# Minibinder mutations against ribosome-binding factor A

Target, ribosome-binding factor A from Cystobacterineae (possibly a single domain): MTTHSRPERVGQEIQAAIGALLTRGELRDPRIGFITITGVKVSPDLRVAKVFYSMMGTDEEKKATQAGLDAAKPFVRRAVTSAVKLRVSPEVFFAFDASVGEGDKIDRLLREVRSKEGW

Starting binder, a 93-residue helical minibinder: SEEEEIELNRKVIIVLTLQLFDQIKELLKELREQAKSDDPEVRERAEKAIELAFELRDAVFKARMEAFANEAEPEEFSDVLKELKKSFKASLQ

Backbone model:
């Protein structure tokens, strides 16, 4: 059972819209590495959407990805507006999520699932 | 709590996704060098493999989105990734 506030519902819709962009390869800026979206938080007044992402890579690759995502903000905002059908769409900001993969519980669950093998 | 367990499972699924993305990224580095070969047969095979590697990346991302929507367990998701890698390897034949 889910009882979601309007900002939470809008955030879920935005996450789905951005996920669709990534699945279709529509973020084409070469600075953007292989990212995944970890969550979206929308302000209570629906004016700001903070999109959290994570990736593996060097500090230079992460800096380049952030720059490419920042440059893509107008494109992403238009896609979100179209997909979510908001009357006034939020400003979109991208933030790196450093918390992914930290913690003893996560380490134990990773050991319990099959580890990746080479090709 | 149930919500804490779902959130933990989602983080593990994200890490599994990123680990496979890293493997694909490393493979692409090798393929890009092969795509510079003077041998046209090597070049053509590398270019096809690059295309398939990007298709794999897109399939992995789609699988992650579906795993979140279905509240999949990490082991179930790991099995889906294994099948995607297997299909990818078969396509290289």
């Amino acid at each position: 059972m889910t009882t979601h506030s309007r900002p939470e519902r809008v955030g879920q819709e935005i996450q789905a819209a951005i996920g669709a962009l990534l699945t279709r390869g529509e973020l084409r800026d070469p600075r953007i590495g292989f990212i995944t979206i970890t969550g979206v938080k929308v302000s209570p007044d629906l004016r700001v959407a903070k999109v959290f992402y994570s990736m593996m890579g060097t500090d230079e690759e992460k800096k380049a990805t952030q720059a490419g995502l920042d440059a893509a903000k107008p494109f992403v905002r238009r896609a979100v507006t179209s997909a979510v059908k908001l009357r006034v769409s939020p400003e979109v900001f991208f933030a790196f999520d450093a918390s992914v993969g930290e913690g003893d519980k996560i380490d134990r669950l990773l050991r319990e699932v099959r580890s990746k093998e080479g090709w | 709590s149930e919500e804490e367990e779902i959130e933990l499972n989602r983080k593990v699924i994200i890490v599994l996704t990123l680990q496979l993305f890293d493997q694909i990224k490393e493979l692409l580095k090798e393929l890009r060098e092969q795509a510079k070969s003077d041998d046209p047969e090597v070049r053509e095979r590398a270019e096809k493999a690059i295309e398939l590697a990007f298709e794999l990346r897109d399939a992995v991302f789609k699988a992650r989105m579906e795993a979140f929507a279905n509240e999949a367990e990490p082991e179930e998701f790991s099995d889906v990734l294994k099948e995607l890698k297997k299909s990818f390897k078969a396509s290289l034949q």

The binder's first helix lay across the target's strands at Thr36, Thr38 and Ser54 and its helix at Ile106 to Val113. The second helix reached target Gly19 to Thr23. The first two helices shared target Phe34, and all three touched target Trp119.

All structures and binding effects here, however plausible, were computed rather than measured. Each variant was built on, and compared with, the best design so far, called the incumbent.

## 1. p.Val12Ile, p.Pro74Ser, p.Glu75Ile

Bearing these substitutions, the binder was predicted to bind far less strongly. Binder Val12 had nestled against target Ile106, Leu109 and Leu110, while Pro74 and Glu75, in the third helix, had grazed target Val113. No reliable complex emerged, so the cause remained unclear. The starting design stayed the incumbent.

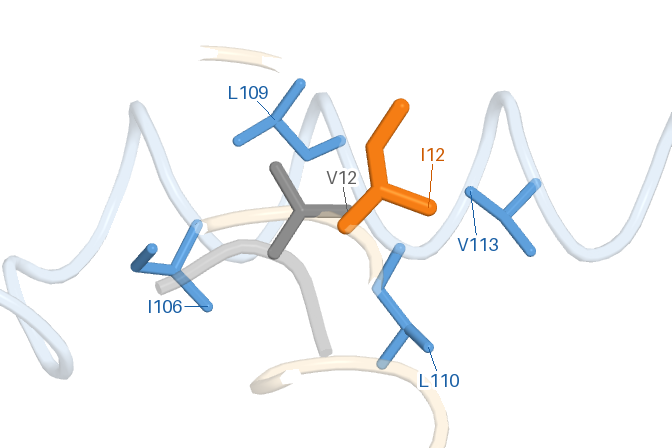
Close-up of p.Val12Ile by target Ile106, Leu109 and Leu110, with the old side chain gray, the new one orange and target residues blue. Here and below, any dashes link polar atoms that lie close in one sampled model; the description keeps to bonds found in a majority of the models.

## 2. p.Phe21Val, p.Glu75Val

This variant was modelled as binding far less avidly and was dropped. Its placement on the target was again uncertain. Binder Phe21, in the first helix, had rested on target Phe34, which a short valine might cover poorly, although p.Glu75Val could also have contributed.

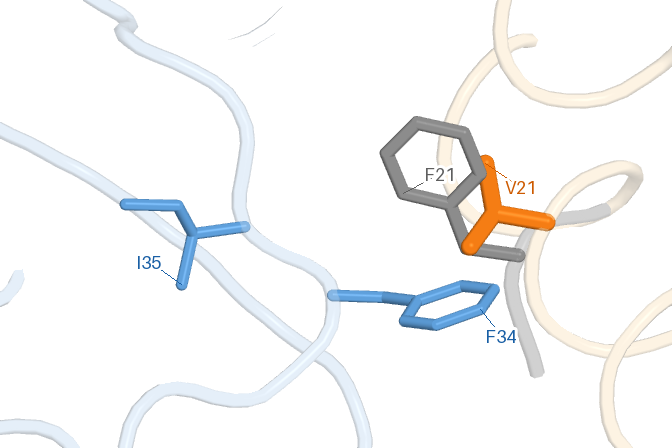
p.Phe21Val near target Phe34 and Ile35.

## 3. p.Lys11Arg, p.Phe61Tyr

With this pair, the binder was expected to bind more tightly, and it became the incumbent. Binder Lys11 had simply leaned on target Ile106; arginine, with its branched array of donors, added hydrogen bonds to the backbone of target Ser99, Val100 and Glu102. In the second helix, Tyr61 kept the packing on target Leu22 and Thr23, gave up Gly19 and Thr36, and hydrogen-bonded to the Ile35 backbone. Either mutation could have helped by satisfying exposed backbone groups.

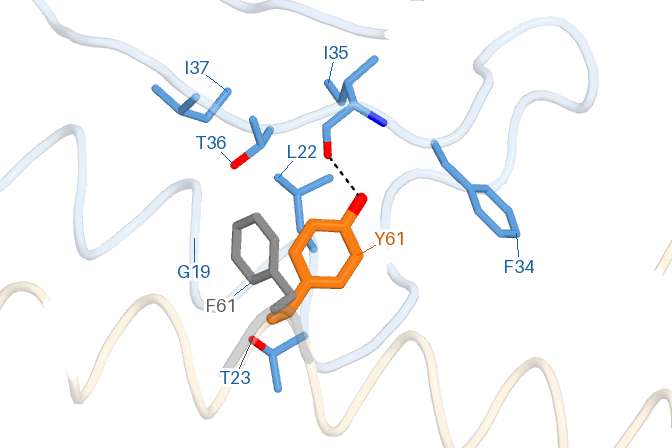
p.Phe61Tyr among target Leu22, Thr23 and Ile35.

## 4. p.Asp58Gly

The binder with p.Asp58Gly was a stronger predicted hit and took over as incumbent. Asp58, in its second helix, had only brushed target Leu22 and Thr23, and glycine just skimmed Thr23. A salt bridge from binder Lys29 to target Glu61 disappeared. These contacts did not explain the gain; removing a carboxylate beside a largely nonpolar patch was one possibility.

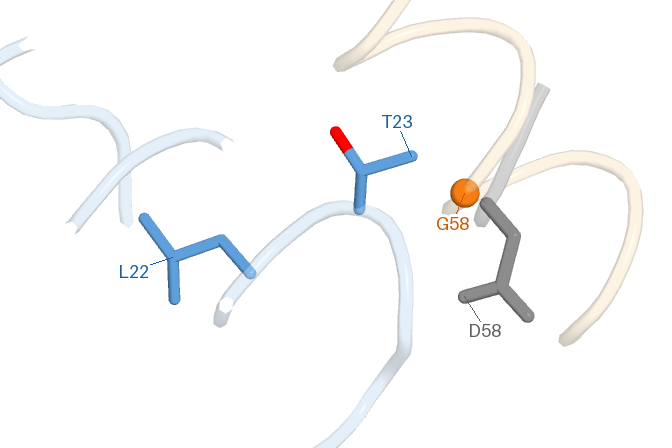
p.Asp58Gly beside target Leu22 and Thr23.

## 5. p.Val12Ala, p.Arg64Glu, p.Glu75Ala

With these mutations, the modelled association improved, and all were carried forward. Binder Ala12 retained only target Leu109, and Ala75 drew back from target Val113. Binder Glu64 kept arginine's hydrogen bond to target Thr36 but not that to the Ile37 backbone. Elsewhere, binder Arg10 bonded to the target Thr38 backbone, Ile14 reached target Thr36 and Pro74 reached target Leu109. The binder may have reseated more favorably, but no single mutation could be credited.

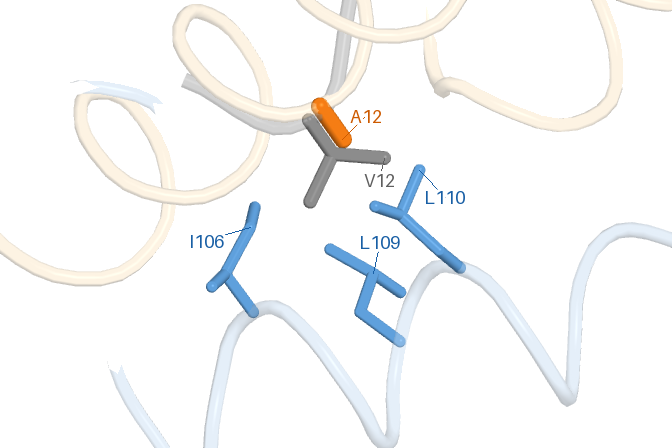
p.Val12Ala facing target Ile106, Leu109 and Leu110.

## 6. p.Phe21Leu, p.Ile24Glu

The model suggested that this pair left affinity far lower, and it was discarded. Binder Leu21 still met target Phe34. Binder Ile24, however, had bridged target Phe34 and Trp119, and glutamate largely withdrew from both, while binder Leu20 and Gln23 also lost Trp119. A charge between these aromatic rings was a plausible cause, though losing the Phe21 ring may have mattered too.

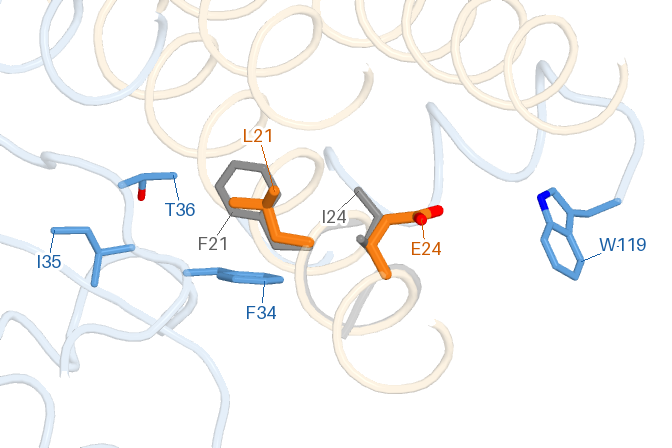
p.Phe21Leu and p.Ile24Glu near target Phe34 and Trp119.

## 7. p.Leu18Val, p.Glu71Leu

Bearing these changes, the binder was predicted to bind less strongly, so the incumbent stood. Binder Val18 touched the same target residues as leucine: Thr36, Ser54, Met55 and Met56. Binder loop position 71 had no lasting contact in either form. Shorter, β-branched valine may have filled the site less well, and binder Ile14 slipped off target Thr36.

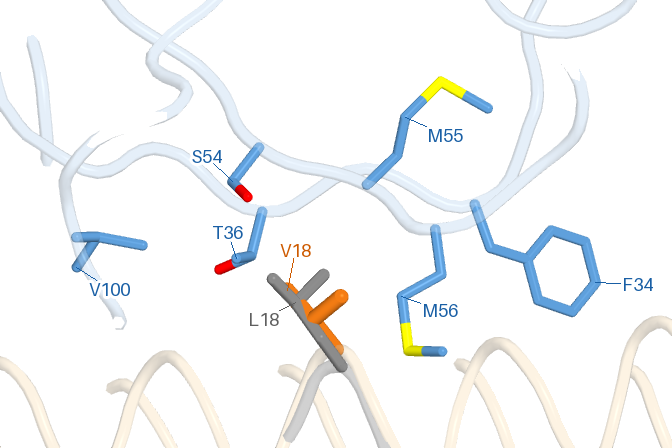
p.Leu18Val against target Thr36, Ser54, Met55 and Met56.

## 8. p.Ile14Leu, p.Glu64Gln, p.Met65Leu

This variant was predicted to bind less avidly than the incumbent and was set aside. Binder Leu14 preserved the contacts with target Thr36, Thr38 and Val100. Gln64 lost the hydrogen bond to target Thr36, and Leu65 kept target Gly19 but not Ala20. Binder Arg10 also released the target Thr38 backbone. Together, these losses may have loosened the fit.

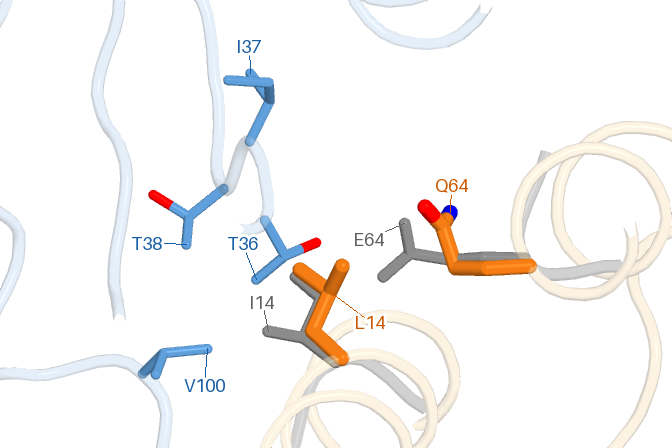
p.Ile14Leu and p.Glu64Gln near target Thr36, Thr38 and Val100.

## 9. p.Arg10Lys, p.Leu16Phe

With these first-helix mutations, the binder was expected to bind about as tightly, and the incumbent remained. Lys10 lacked arginine's bond to the target Thr38 backbone, while the larger Phe16 extended from target Leu110 to Val113. The effects may have cancelled, or both may have been small.

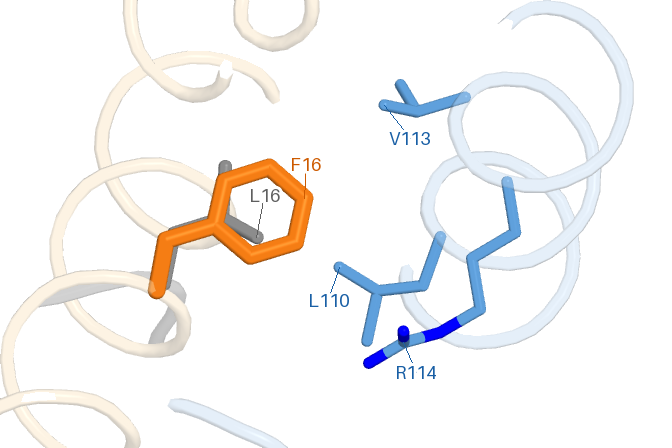
p.Leu16Phe beside target Leu110 and Val113.

## 10. p.Leu20Tyr

The binder with p.Leu20Tyr was a comparable predicted hit and was not adopted. Tyrosine lay against target Trp119, as leucine had, while binder Leu27 lost that contact. The position apparently accepted an aliphatic or aromatic side chain, with no net benefit from the ring.

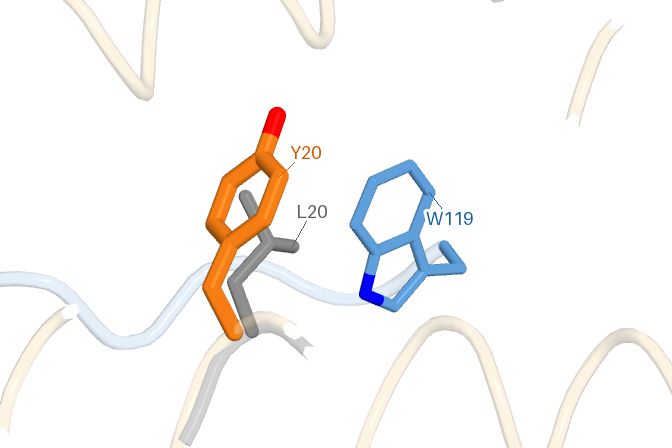
p.Leu20Tyr next to target Trp119.

## 11. p.Arg11Ser, p.Leu18Val, p.Arg57Ala

With this set, the computed association deteriorated, and it was dropped. Binder Ser11 touched target Ile106 but lost arginine's bonds to the backbone of target Val100 and Glu102, presumably being too short. Val18 kept its partners, and Ala57 still touched target Phe34. As in variant 7, binder Ile14 left target Thr36, so valine may have shared responsibility.

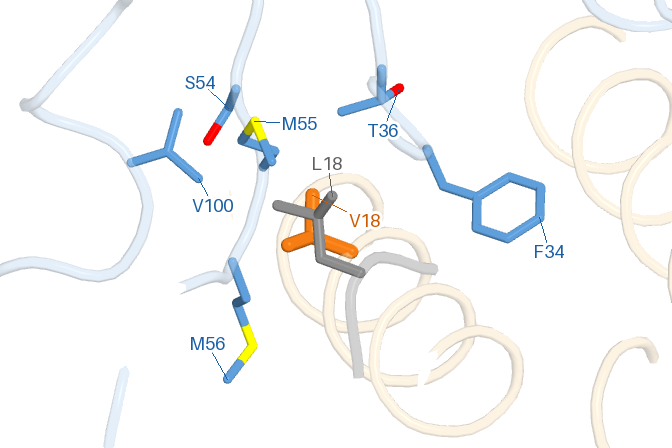
p.Leu18Val among target Thr36, Ser54, Met55 and Met56.

## 12. p.Lys89Ala

The model suggested that p.Lys89Ala left affinity roughly where it was, so the incumbent was retained. Lys89, late in the binder's third helix, had lain against target Trp119. Alanine did not, and binder Leu27 and Phe88 lost touch with it too. These outer contacts with the target's last residue seemed dispensable.

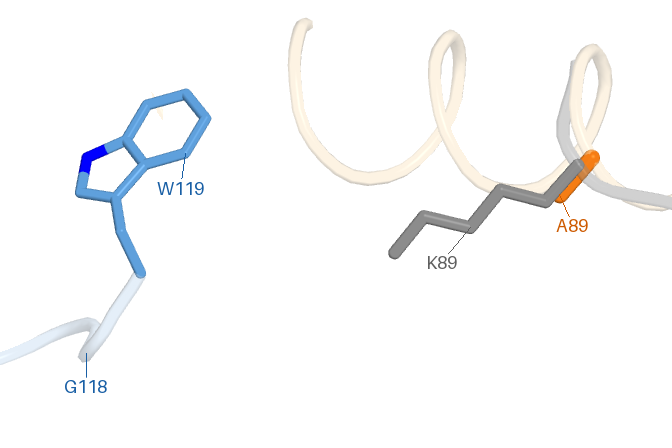
p.Lys89Ala near target Gly118 and Trp119.

## 13. p.Glu64Tyr

Bearing p.Glu64Tyr, the binder had essentially unchanged predicted strength, and Glu64 was kept. Tyrosine exchanged the hydrogen bond to target Thr36 for packing against it and a bond to the Ile37 backbone. Binder Arg10 lost target Thr38 and Ile14 lost target Thr36, suggesting an even trade along this strand.

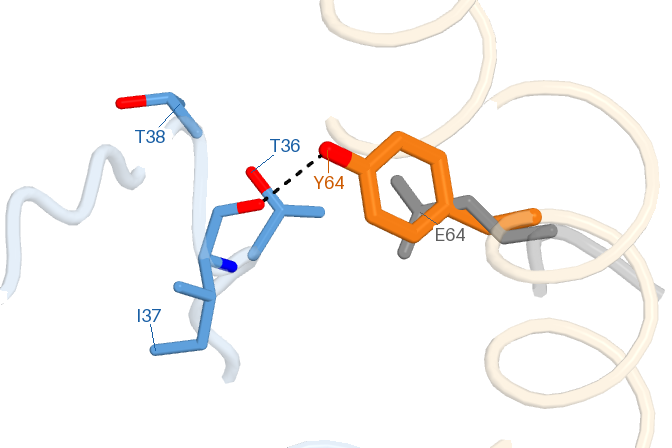
p.Glu64Tyr beside target Thr36, Ile37 and Thr38.

## 14. p.Gln23Glu, p.Ser78Asp

This variant was computed to bind about as well as the incumbent, which stayed. Binder Glu23 kept its contacts with target Trp119 but, lacking the amide donor, lost the bond to the Glu117 backbone. Binder Asp78 settled against target Val113, which serine had scarcely reached. This edge of the site appeared to tolerate the added acids.

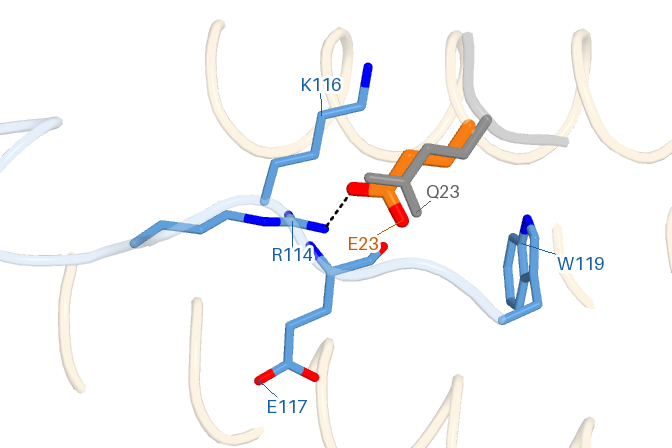
p.Gln23Glu near target Glu117 and Trp119.

## 15. p.Ala12Val, p.Ala75Lys

With these mutations, the binder was expected to bind about as tightly, and neither was kept. Binder Val12 regained target Ile106 and Leu110, and Lys75 reached target Val113, while binder Pro74 lost target Leu109. Fuller coverage of this helix brought no net gain, hinting that Ala12 alone had not driven variant 5.

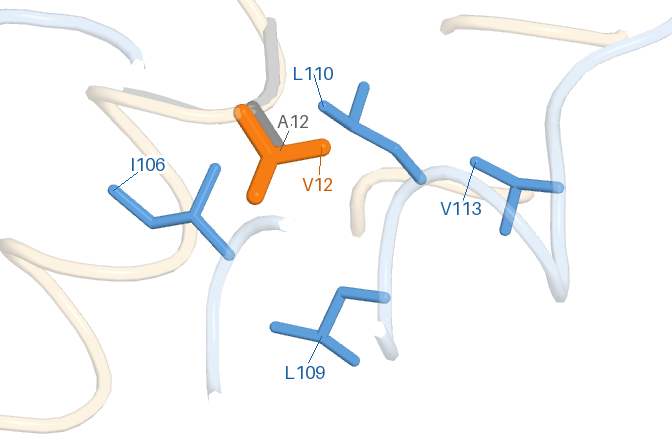
p.Ala12Val facing target Ile106, Leu109 and Leu110.

## 16. p.Lys25Ser, p.Leu27Ala, p.Lys62Ser

With these shorter side chains, the modelled association held steady, leaving the incumbent in place. Binder Ser25 lost lysine's salt bridge to target Glu61 and its bond to the Met56 backbone, though binder Lys29 picked up Glu61, perhaps compensating. Ala27 no longer reached target Trp119, and binder position 62 stayed marginal beside target Thr23.

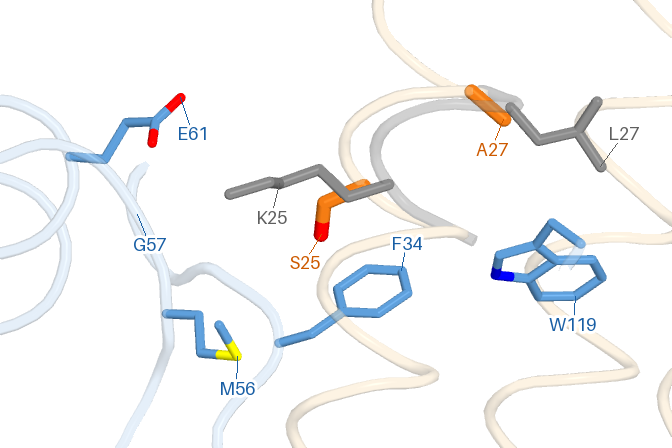
p.Lys25Ser and p.Leu27Ala near target Met56, Glu61 and Trp119.

## What the target favors

The best design was variant 5, predicted to bind far better than the start, with a confidently modelled interface. It carried p.Lys11Arg, p.Val12Ala, p.Asp58Gly, p.Phe61Tyr, p.Arg64Glu and p.Glu75Ala.

Final binder: SEEEEIELNRRAIIVLTLQLFDQIKELLKELREQAKSDDPEVRERAEKAIELAFELRGAVYKAEMEAFANEAEPAEFSDVLKELKKSFKASLQ

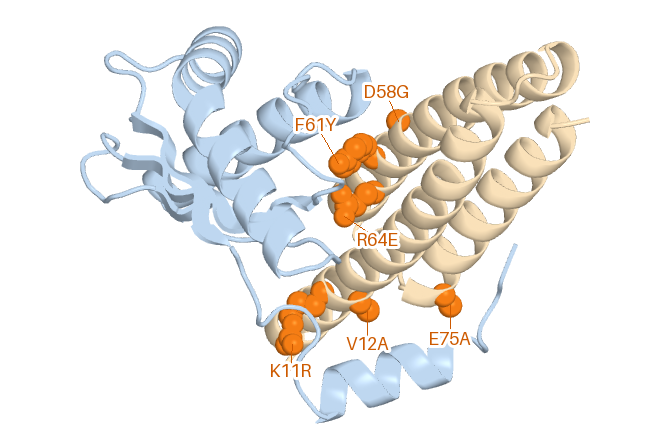
The final complex, with the target pale blue, the binder pale orange and side chains differing from the start as orange spheres.

The predictions favored a hydrophobic first helix: binder Ile14 and Leu18 over the target's strands, Phe21 on target Phe34, and Ile24 between target Phe34 and Trp119. Around this core they favored long side chains that hydrogen-bond to target backbone, namely binder Arg11 at the Val100 loop and Tyr61 at Ile35. Binder position 64 did equally well with glutamate or tyrosine against target Thr36. Glycine over aspartate at binder position 58 was the only gain traced to a single mutation.

Binder positions 20 and 89 tolerated change, and extra packing on target Val113 brought no evident benefit. The predictions argued against shrinking binder Arg11, Leu18 or Phe21, placing a negative charge at position 24, or losing the strand contact at position 64, although each was tested only alongside other mutations.